# Designing a nanobody against an acetyltransferase

The target is an acetyltransferase from Bacilli, possibly one domain of the full protein.

Target sequence: MNYIWNNDTLSLHDGDTLVAEIGFSTIDDGNTYVVERTWVSDAYRGQGIAGKITTTFITRVQEEGKKLLPLCTYTNKFMQKHPEYADLLAKK

Starting nanobody, numbered sequentially along its chain: QVQLVESGGGLVQAGGSLRLSCAASGSDSDDFTMGWYRQAPGKQRELVAAIMQEGTIFYADSVKGRFTLSRDNAKNTVYLQMNSLKPEDTAVYYCNVIMDGWYWGQGTQVTVSS

Structure prediction before any mutation:
């Protein structure tokens, strides 16, 4: 499976099949990633894919030295469960 | 089947105030983010303010101190109090709900005249 970064999405593909996708935007002159949606194909649910794509996204944000605003319910709950990433959360 | 009903837009003089509201219906829970985006003519839609399911509130820098977002969980309704309005705030304001998908209202026009 391959991750593909586009202008406003992170997509996970199994060959030609879209498996999962994170939709995002940026604010603060590109210094804060806003996670707006997290989607996993029905055919691939129950395999931990939402957690894997979210971890991949967060790791990229961390490597770039940027902040995260988790509007998406899944990502928000993920951040609550993973306090090791709390420093990435954008200030109020 | 989530439905969003927006209200409160209109025409106002610079320095004035408006209050937008957005009621979400068709959901069995209040475990979702609600907020507002806006789109001015010829510009991309931008995040204005959001309140996450755990209660954290975000404001865009351009509206901090002027706009106040609040939420009535019993009614699944979010309110955007907009004070000290500027012509630059002129836009269509869209209510947004994020849960297992994301949902948009039809938009309400806010026009601030100088």
């Amino acid at each position: 499976m391959n991750y593909i970064w586009n202008n406003d999405t992170l997509s996970l593909h199994d060959g030609d099949t879209l498996v999962a996708e994170i939709g995002f935007s940026t604010i603060d002159d590109g210094n804060t990633y806003v996670v707006e949606r997290t989607w996993v194909s029905d055919a691939y649910r129950g395999q931990g894919i939402a957690g894997k794509i979210t971890t991949t996204f967060i790791t990229r944000v961390q490597e770039e030295g940027k902040k995260l605003l988790p509007l998406c319910t899944y990502t928000n709950k993920f951040m609550q469960k993973h306090p090791e990433y709390a420093d990435l959360l954008a200030k109020k | 089947q989530v439905q969003l009903v927006e209200s409160g837009g209109g025409l106002v003089q610079a320095g004035g105030s408006l209050r937008l509201s957005c009621a979400a219906s068709g959901s069995d829970s209040d475990d979702f983010t609600m907020g507002w985006y806006r789109q001015a003519p010829g510009k991309q839609r931008e995040l204005v303010a959001a309140i996450m399911q755990e209660g954290t509130i975000f404001y865009a820098d351009s509206v901090k101190g002027r706009f106040t977002l609040s939420r009535d969980n019993a009614k699944n309704t979010v309110y955007l109090q907009m004070n000290s309005l500027k012509p630059e705030d002129t836009a269509v304001y869209y209510c947004n709900v994020i849960m297992d998908g994301w949902y948009w209202g039809q938009g309400t026009q806010v026009t601030v005249s100088s």

Every structure described here, and every gain, loss or lack of change in binding, is a computational estimate rather than a measurement.

## CDR2 and CDR3

The first mutant makes three replacements in the binder: Gln53 to Arg and Glu54 to Asn in CDR2, and Ile98 to Val in CDR3. Its predicted affinity is far lower than that of the starting design, which remains the reference, meaning the best design so far and the parent of each new mutant.

In the reference, Gln53 and Glu54 hydrogen-bond to target Asn76, while Ile98 rests against target Glu36, Leu71 and Cys72. The mutant cannot be placed reliably on the target. Disturbed hydrogen bonds and a shorter hydrophobic side chain are both plausible causes, but they cannot be separated.

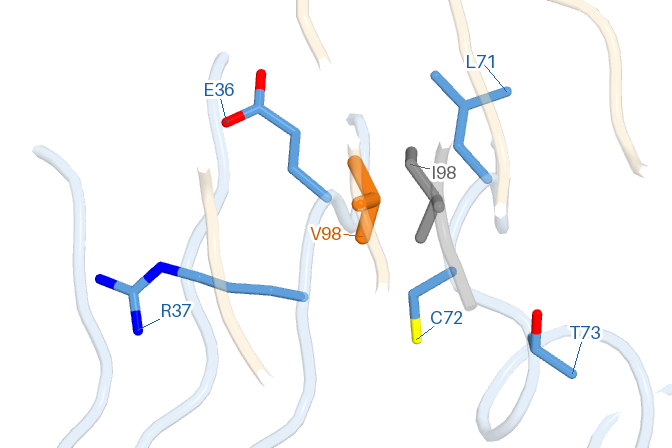
Ile98 to Val, with the old side chain in gray, the new one in orange, and target Glu36, Arg37, Leu71, Cys72 and Thr73 in blue. Only one of the repeated predictions is pictured each time, with dashes for its possible hydrogen bonds; only those that persist from model to model count as bonds in the text.

Next, Phe58 to Tyr in CDR2 is paired with Ile98 to Met. The pair is predicted to boost binding and becomes the reference.

Tyr58 keeps the ring against target Ile27 and Leu69 and also reaches Lys92. Met98 gives up target Glu36 and Cys72, stays on Leu71, and adds a main-chain hydrogen bond with Thr73. Elsewhere, binder Arg45 forms a salt bridge with target Glu36, and binder Ala50 meets target Leu71. Flexible methionine may let the surfaces settle together, though the gain belongs to the pair.

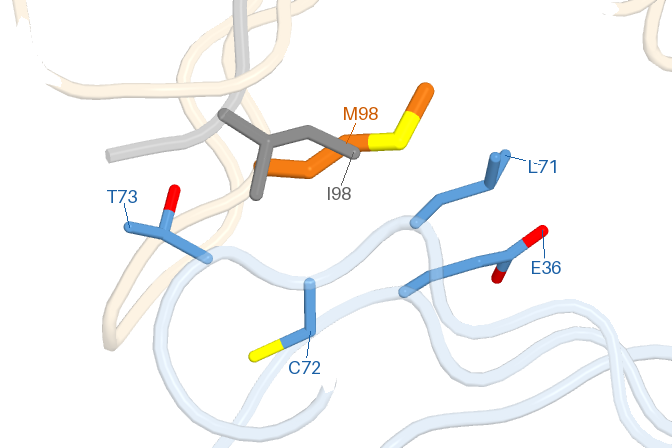
Ile98 to Met beside target Glu36, Leu71, Cys72 and Thr73.

Glu54 to Asn, Tyr58 to Gln and, in CDR3, Met99 to Val are then combined, and the calculation strongly disfavors them. In the reference, Glu54 only grazes target Asn76 and Gln80, Tyr58 covers a largely nonpolar patch, and the backbone of Met99 hydrogen-bonds to that of target Thr38. No dependable complex emerges for the mutant. Putting a polar amide on the nonpolar patch may be costly, but the other replacements could also contribute.

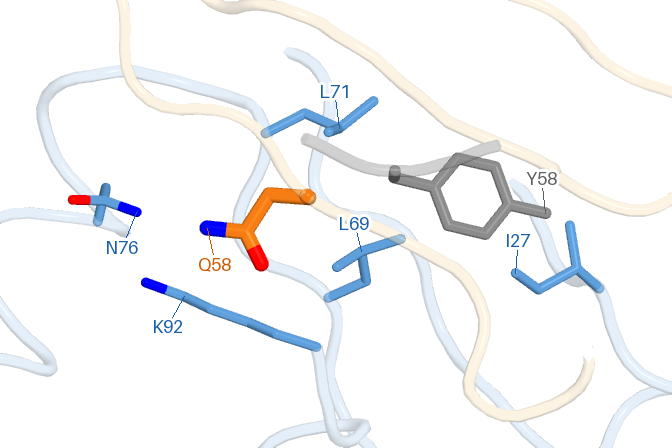
Tyr58 to Gln among target Ile27, Leu69, Leu71, Asn76 and Lys92.

Met52 to Lys, a single replacement in CDR2, is predicted to diminish binding greatly. Met52 lies against target Leu71, whereas the lysine mutant finds no convincing binding mode. Both side chains are long and flexible, but lysine ends in a charge. The likely problem is the cost of taking that charge out of water next to a leucine.

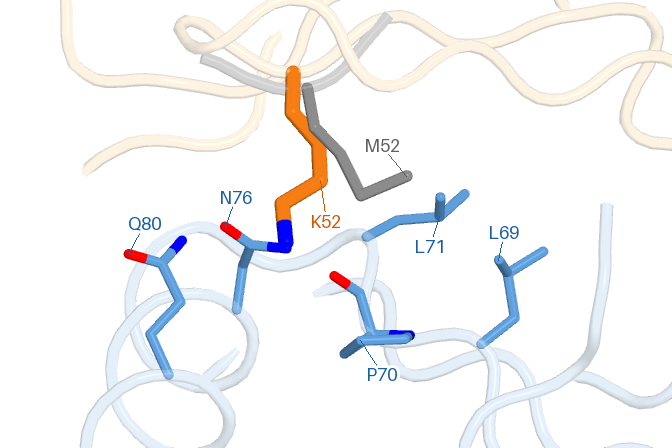
Met52 to Lys, laid onto the reference pose, with target Leu69, Pro70, Leu71, Asn76 and Gln80.

With Tyr58 to Glu alone, predicted affinity decreases sharply. The ring that lay on target Ile27, Leu69 and Lys92 is gone, and the binder's position becomes uncertain. Glutamate could in principle pair with the lysine, but a carboxylate probably suits the neighboring hydrocarbon side chains too poorly.

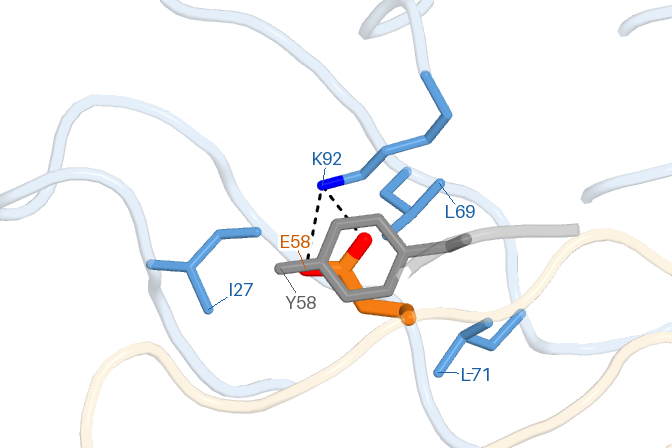
Tyr58 to Glu near target Ile27, Leu69, Leu71 and Lys92.

Glu54 to Arg reverses a charge in CDR2 and is computed to be unfavorable. Glutamate brushes target Asn76 and Gln80, while arginine holds no lasting contact. So small a loss does not fully explain the result, although a positive charge may be less welcome near a target helix that carries Lys77.

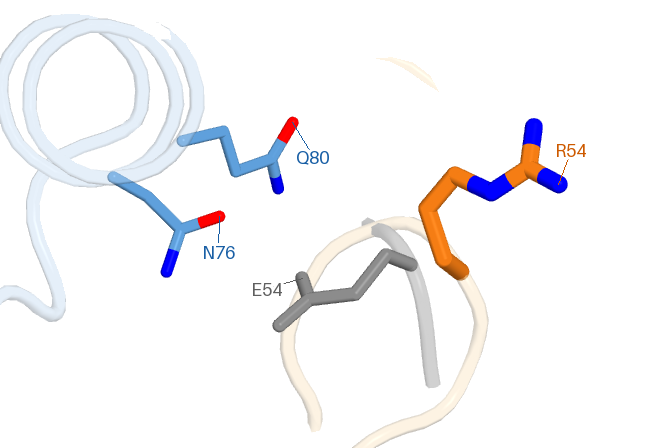
Glu54 to Arg with target Asn76 and Gln80.

The next mutant joins Tyr58 to Gly with Asp100 to Lys in CDR3. Predicted affinity is about the same, so the reference stays. Gly58 hardly reaches target Ile27 and Leu69, and Lys100 skims target Thr73 where Asp100 leaned on Trp39.

The whole binder also shifts. Its Leu47 and Met52 leave target Leu71 for Val34 and Pro70, respectively, its Arg45 loses the salt bridge, and its Asp31 gains a hydrogen bond to target Gln80. The new contacts may offset the losses, which suggests that a ring at position 58 is not indispensable.

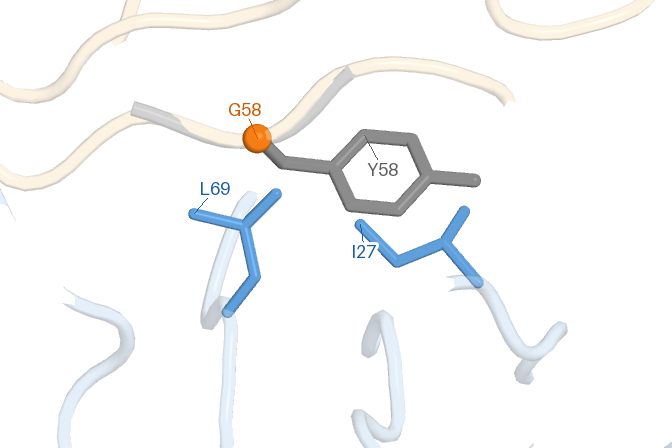
Tyr58 to Gly, with the old binder laid onto the new pose, beside target Ile27 and Leu69.

Gln53 to Pro together with Asp100 to Ser is neutral in the calculation and is not kept. Proline cannot make glutamine's hydrogen bond to target Asn76, and serine trades packing against target Trp39 for faint contact with Arg37, Thr38 and Trp39. Other binder residues appear to compensate: Glu54 now hydrogen-bonds to target Asn76, Asp31 presses against target Lys77, and Met52 reaches target Leu69.

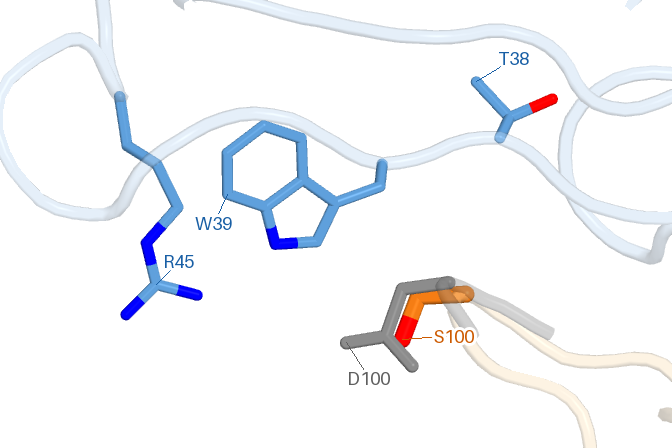
Asp100 to Ser near target Thr38 and Trp39.

## CDR1 and the target surface around Asn76 and Lys77

Phe32 to Asp in CDR1, combined with Tyr58 to Phe, leaves predicted affinity essentially unchanged, and the reference stands. Position 32 only grazes target Thr73 with either side chain, which may explain why it accepts such different chemistry. Phe58 retains target Ile27 and Leu69 but not Lys92. The salt bridge from binder Arg45 to target Glu36 also disappears, with no evident net cost.

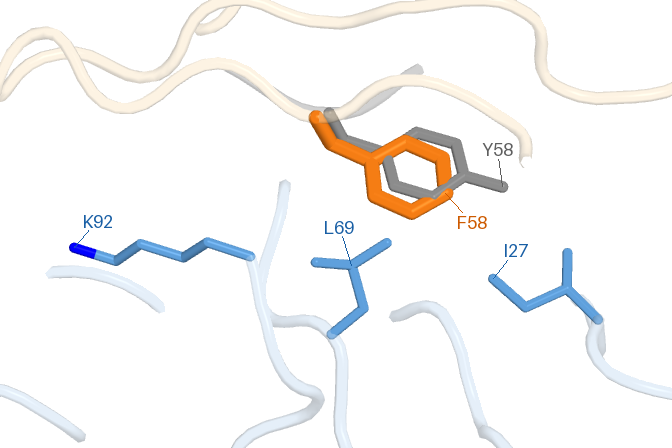
Tyr58 to Phe with target Ile27, Leu69 and Lys92.

Asp31 to Gln, also in CDR1, is predicted to diminish binding. Aspartate forms a salt bridge with Lys77 on the target helix, whereas neutral glutamine finds no stable partner. Binder Gln53 now lies against that lysine, but this apparently does not make up for the lost charge pair.

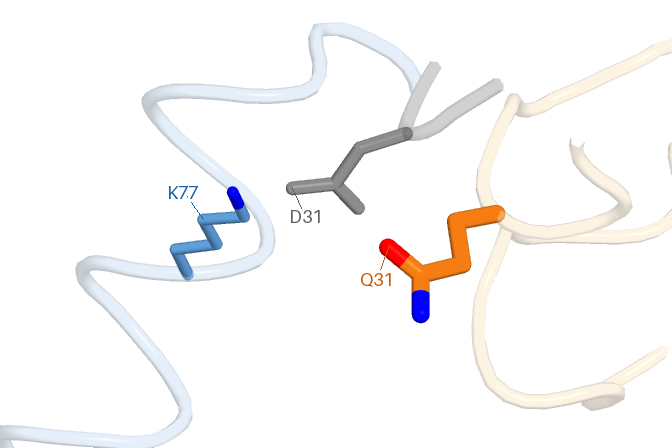
Asp31 to Gln beside target Lys77.

## The CDR2 face and the edge of CDR3

Met52 to Trp is tested alone. Predicted affinity increases, and this mutant becomes the reference.

Where methionine met only target Leu71, tryptophan spreads across Leu69, Pro70, Leu71 and Asn76 and hydrogen-bonds to the backbone of Pro70. An indole offers both a broad nonpolar face and an NH donor, which seems to suit a hydrophobic stretch with an available backbone carbonyl. The gain comes even though binder Ala50 leaves target Leu71 and Met98 loses its backbone-to-backbone bond with target Thr73.

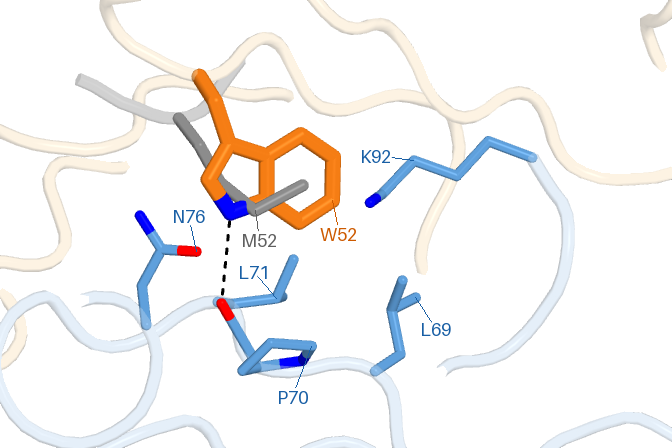
Met52 to Trp among target Leu69, Pro70, Leu71, Asn76 and Lys92.

Ile57 to Leu in CDR2 and Met99 to Tyr in CDR3 together make no appreciable difference to computed binding, and neither is carried forward. Before and after, position 57 has only glancing contact with target Lys92, as does position 99 with target Thr73. Both side chains seem too peripheral for these replacements to matter.

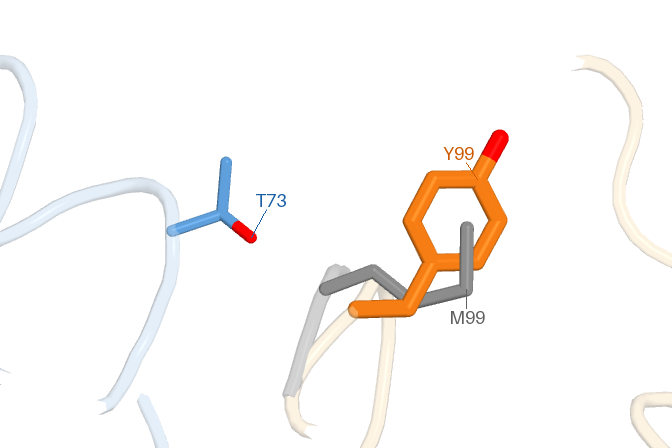
Met99 to Tyr next to target Thr73.

When Tyr58 to Phe accompanies Trp102 to Ser in CDR3, predicted affinity holds level and the reference is retained. Either ring at position 58 covers target Ile27 and Leu69, so the hydroxyl appears to add little. Trp102 lies along target Glu36 and Arg37, while serine scarcely reaches Glu36. Even a large interface residue can thus be removed without a net predicted cost, at least in this pairing.

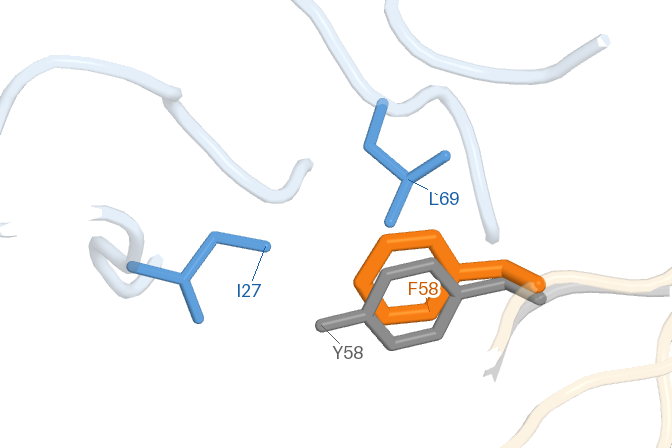
Tyr58 to Phe beside target Ile27 and Leu69.

Another mutant combines Asp30 to Ser in CDR1 with Thr56 to Ser and Tyr58 to Phe in CDR2. It is favored by the calculation, and all three replacements pass into the reference.

Ser56 hydrogen-bonds to target Lys92, which threonine only brushed. Phe58 preserves the contacts with target Ile27 and Leu69, and position 30 has no persistent partner in either form. The new hydrogen bond is the most visible explanation, but Ser56 is not tested alone and cannot be given the credit.

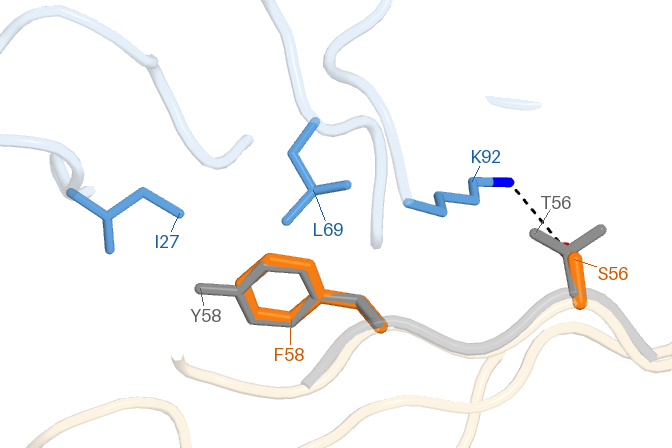
Tyr58 to Phe and Thr56 to Ser with target Ile27, Leu69 and Lys92.

## The backbone of target Pro70 and Leu71

Thr33 to Val in CDR1, made together with Trp102 to Ser, is computed to be highly unfavorable. Valine has nearly the shape of threonine and still touches target Leu71, but it lacks the hydroxyl, and the hydrogen bond to that residue's backbone is lost. Ser102 makes no sustained contact.

The changes spread. Binder Tyr37, Leu47 and Trp52 lose target Glu36, Leu71 and Asn76, respectively, while binder Trp52, Glu54 and Ser56 pick up target Lys91. Because Ser102 was tolerated earlier, suspicion falls on Val33, although the background differs.

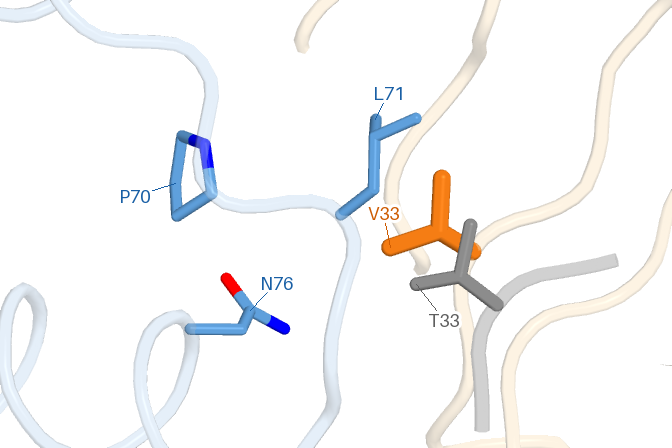
Thr33 to Val near target Pro70, Leu71 and Asn76.

For Thr33 to Asp alone, predicted affinity is much lower. Threonine both nestles against target Leu71 and bonds to its backbone, and with aspartate no trustworthy arrangement is found. A carboxylate cannot donate a hydrogen bond and is a poor neighbor for leucine. Taken with the valine mutant, this suggests a site that needs a small, uncharged side chain bearing a hydroxyl.

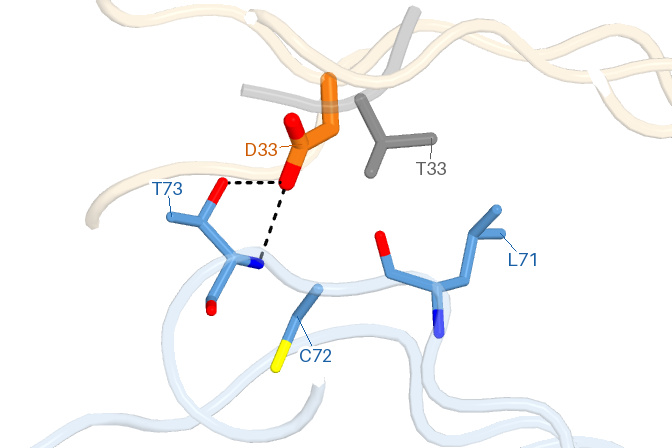
Thr33 to Asp with target Leu71, Cys72 and Thr73.

Trp52 to Leu plus Asp100 to Thr is predicted to diminish binding severely. Leucine keeps target Leu69 and Leu71 but loses Pro70, Asn76 and Lys92, along with the backbone hydrogen bond. Position 100 gives up only a light touch on target Thr38.

Binder Asp31, Ser56 and Met98 also part from target Lys77, Lys92 and Leu71, respectively, and new contacts by binder Leu47, Glu54 and Trp102 evidently fail to compensate. Since position 100 tolerated earlier replacements, the missing indole is the likelier cause.

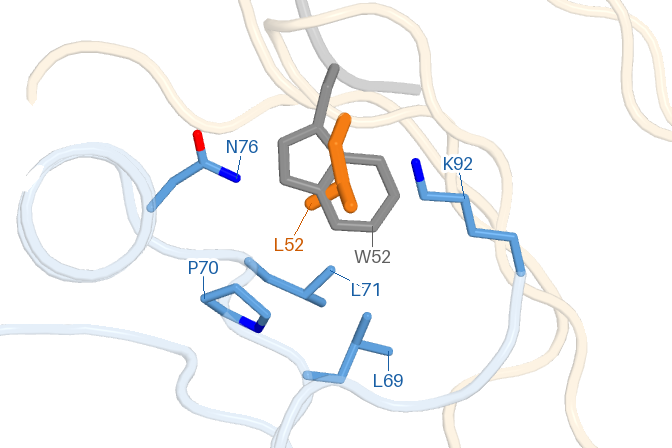
Trp52 to Leu among target Leu69, Pro70, Leu71, Asn76 and Lys92.

Trp52 to Phe, with no other replacement, is strongly disfavored by the calculation. The smaller ring reaches only target Leu71 and Asn76 and has no NH to offer Pro70. Binder Phe32 and Thr33 gain contacts with target Thr73, but the salt bridge from Asp31 to target Lys77 breaks. Aromatic character alone thus seems insufficient, and the indole's reach and hydrogen bond probably both matter.

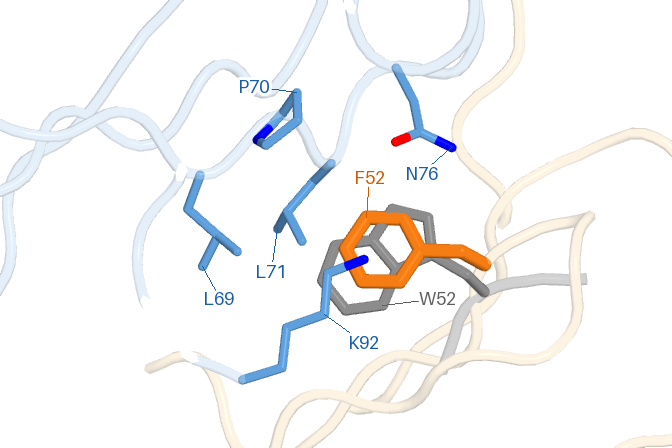
Trp52 to Phe among target Leu69, Pro70, Leu71, Asn76 and Lys92.

## The interface as a whole

The best design overall carries Asp30 to Ser, Met52 to Trp, Thr56 to Ser and Ile98 to Met, with position 58 back at its original phenylalanine. Its predicted affinity is far higher than that of the starting design, and its interface is modelled with moderate confidence.

Final sequence: QVQLVESGGGLVQAGGSLRLSCAASGSDSSDFTMGWYRQAPGKQRELVAAIWQEGSIFYADSVKGRFTLSRDNAKNTVYLQMNSLKPEDTAVYYCNVMMDGWYWGQGTQVTVSS

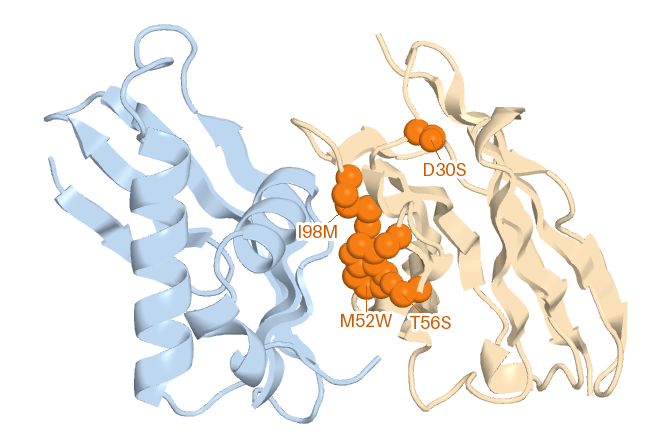
The final complex, with the target in pale blue, the binder in pale orange, and side chains that differ from the start as orange spheres.

The predictions favor a binder that surrounds target Leu71 with nonpolar surface while hydrogen-bonding to the nearby backbone. Tryptophan at binder position 52 and threonine at 33 each do both jobs, and Leu47 and Met98 add to the packing. Around this center, the predictions favor an acidic residue at 31 opposite target Lys77. Phenylalanine and tyrosine serve about equally at 58, over target Ile27 and Leu69. Ser56, facing target Lys92, and Met98 both belong to favored combinations, though neither is tested alone.

Binder positions 32, 57, 99, 100 and 102 appear more permissive, at least in some combinations. The calculations argue against a positive charge at 52 or 54, a negative charge at 33 or 58, neutralizing Asp31, shrinking Trp52 and, less certainly, removing the hydroxyl of Thr33.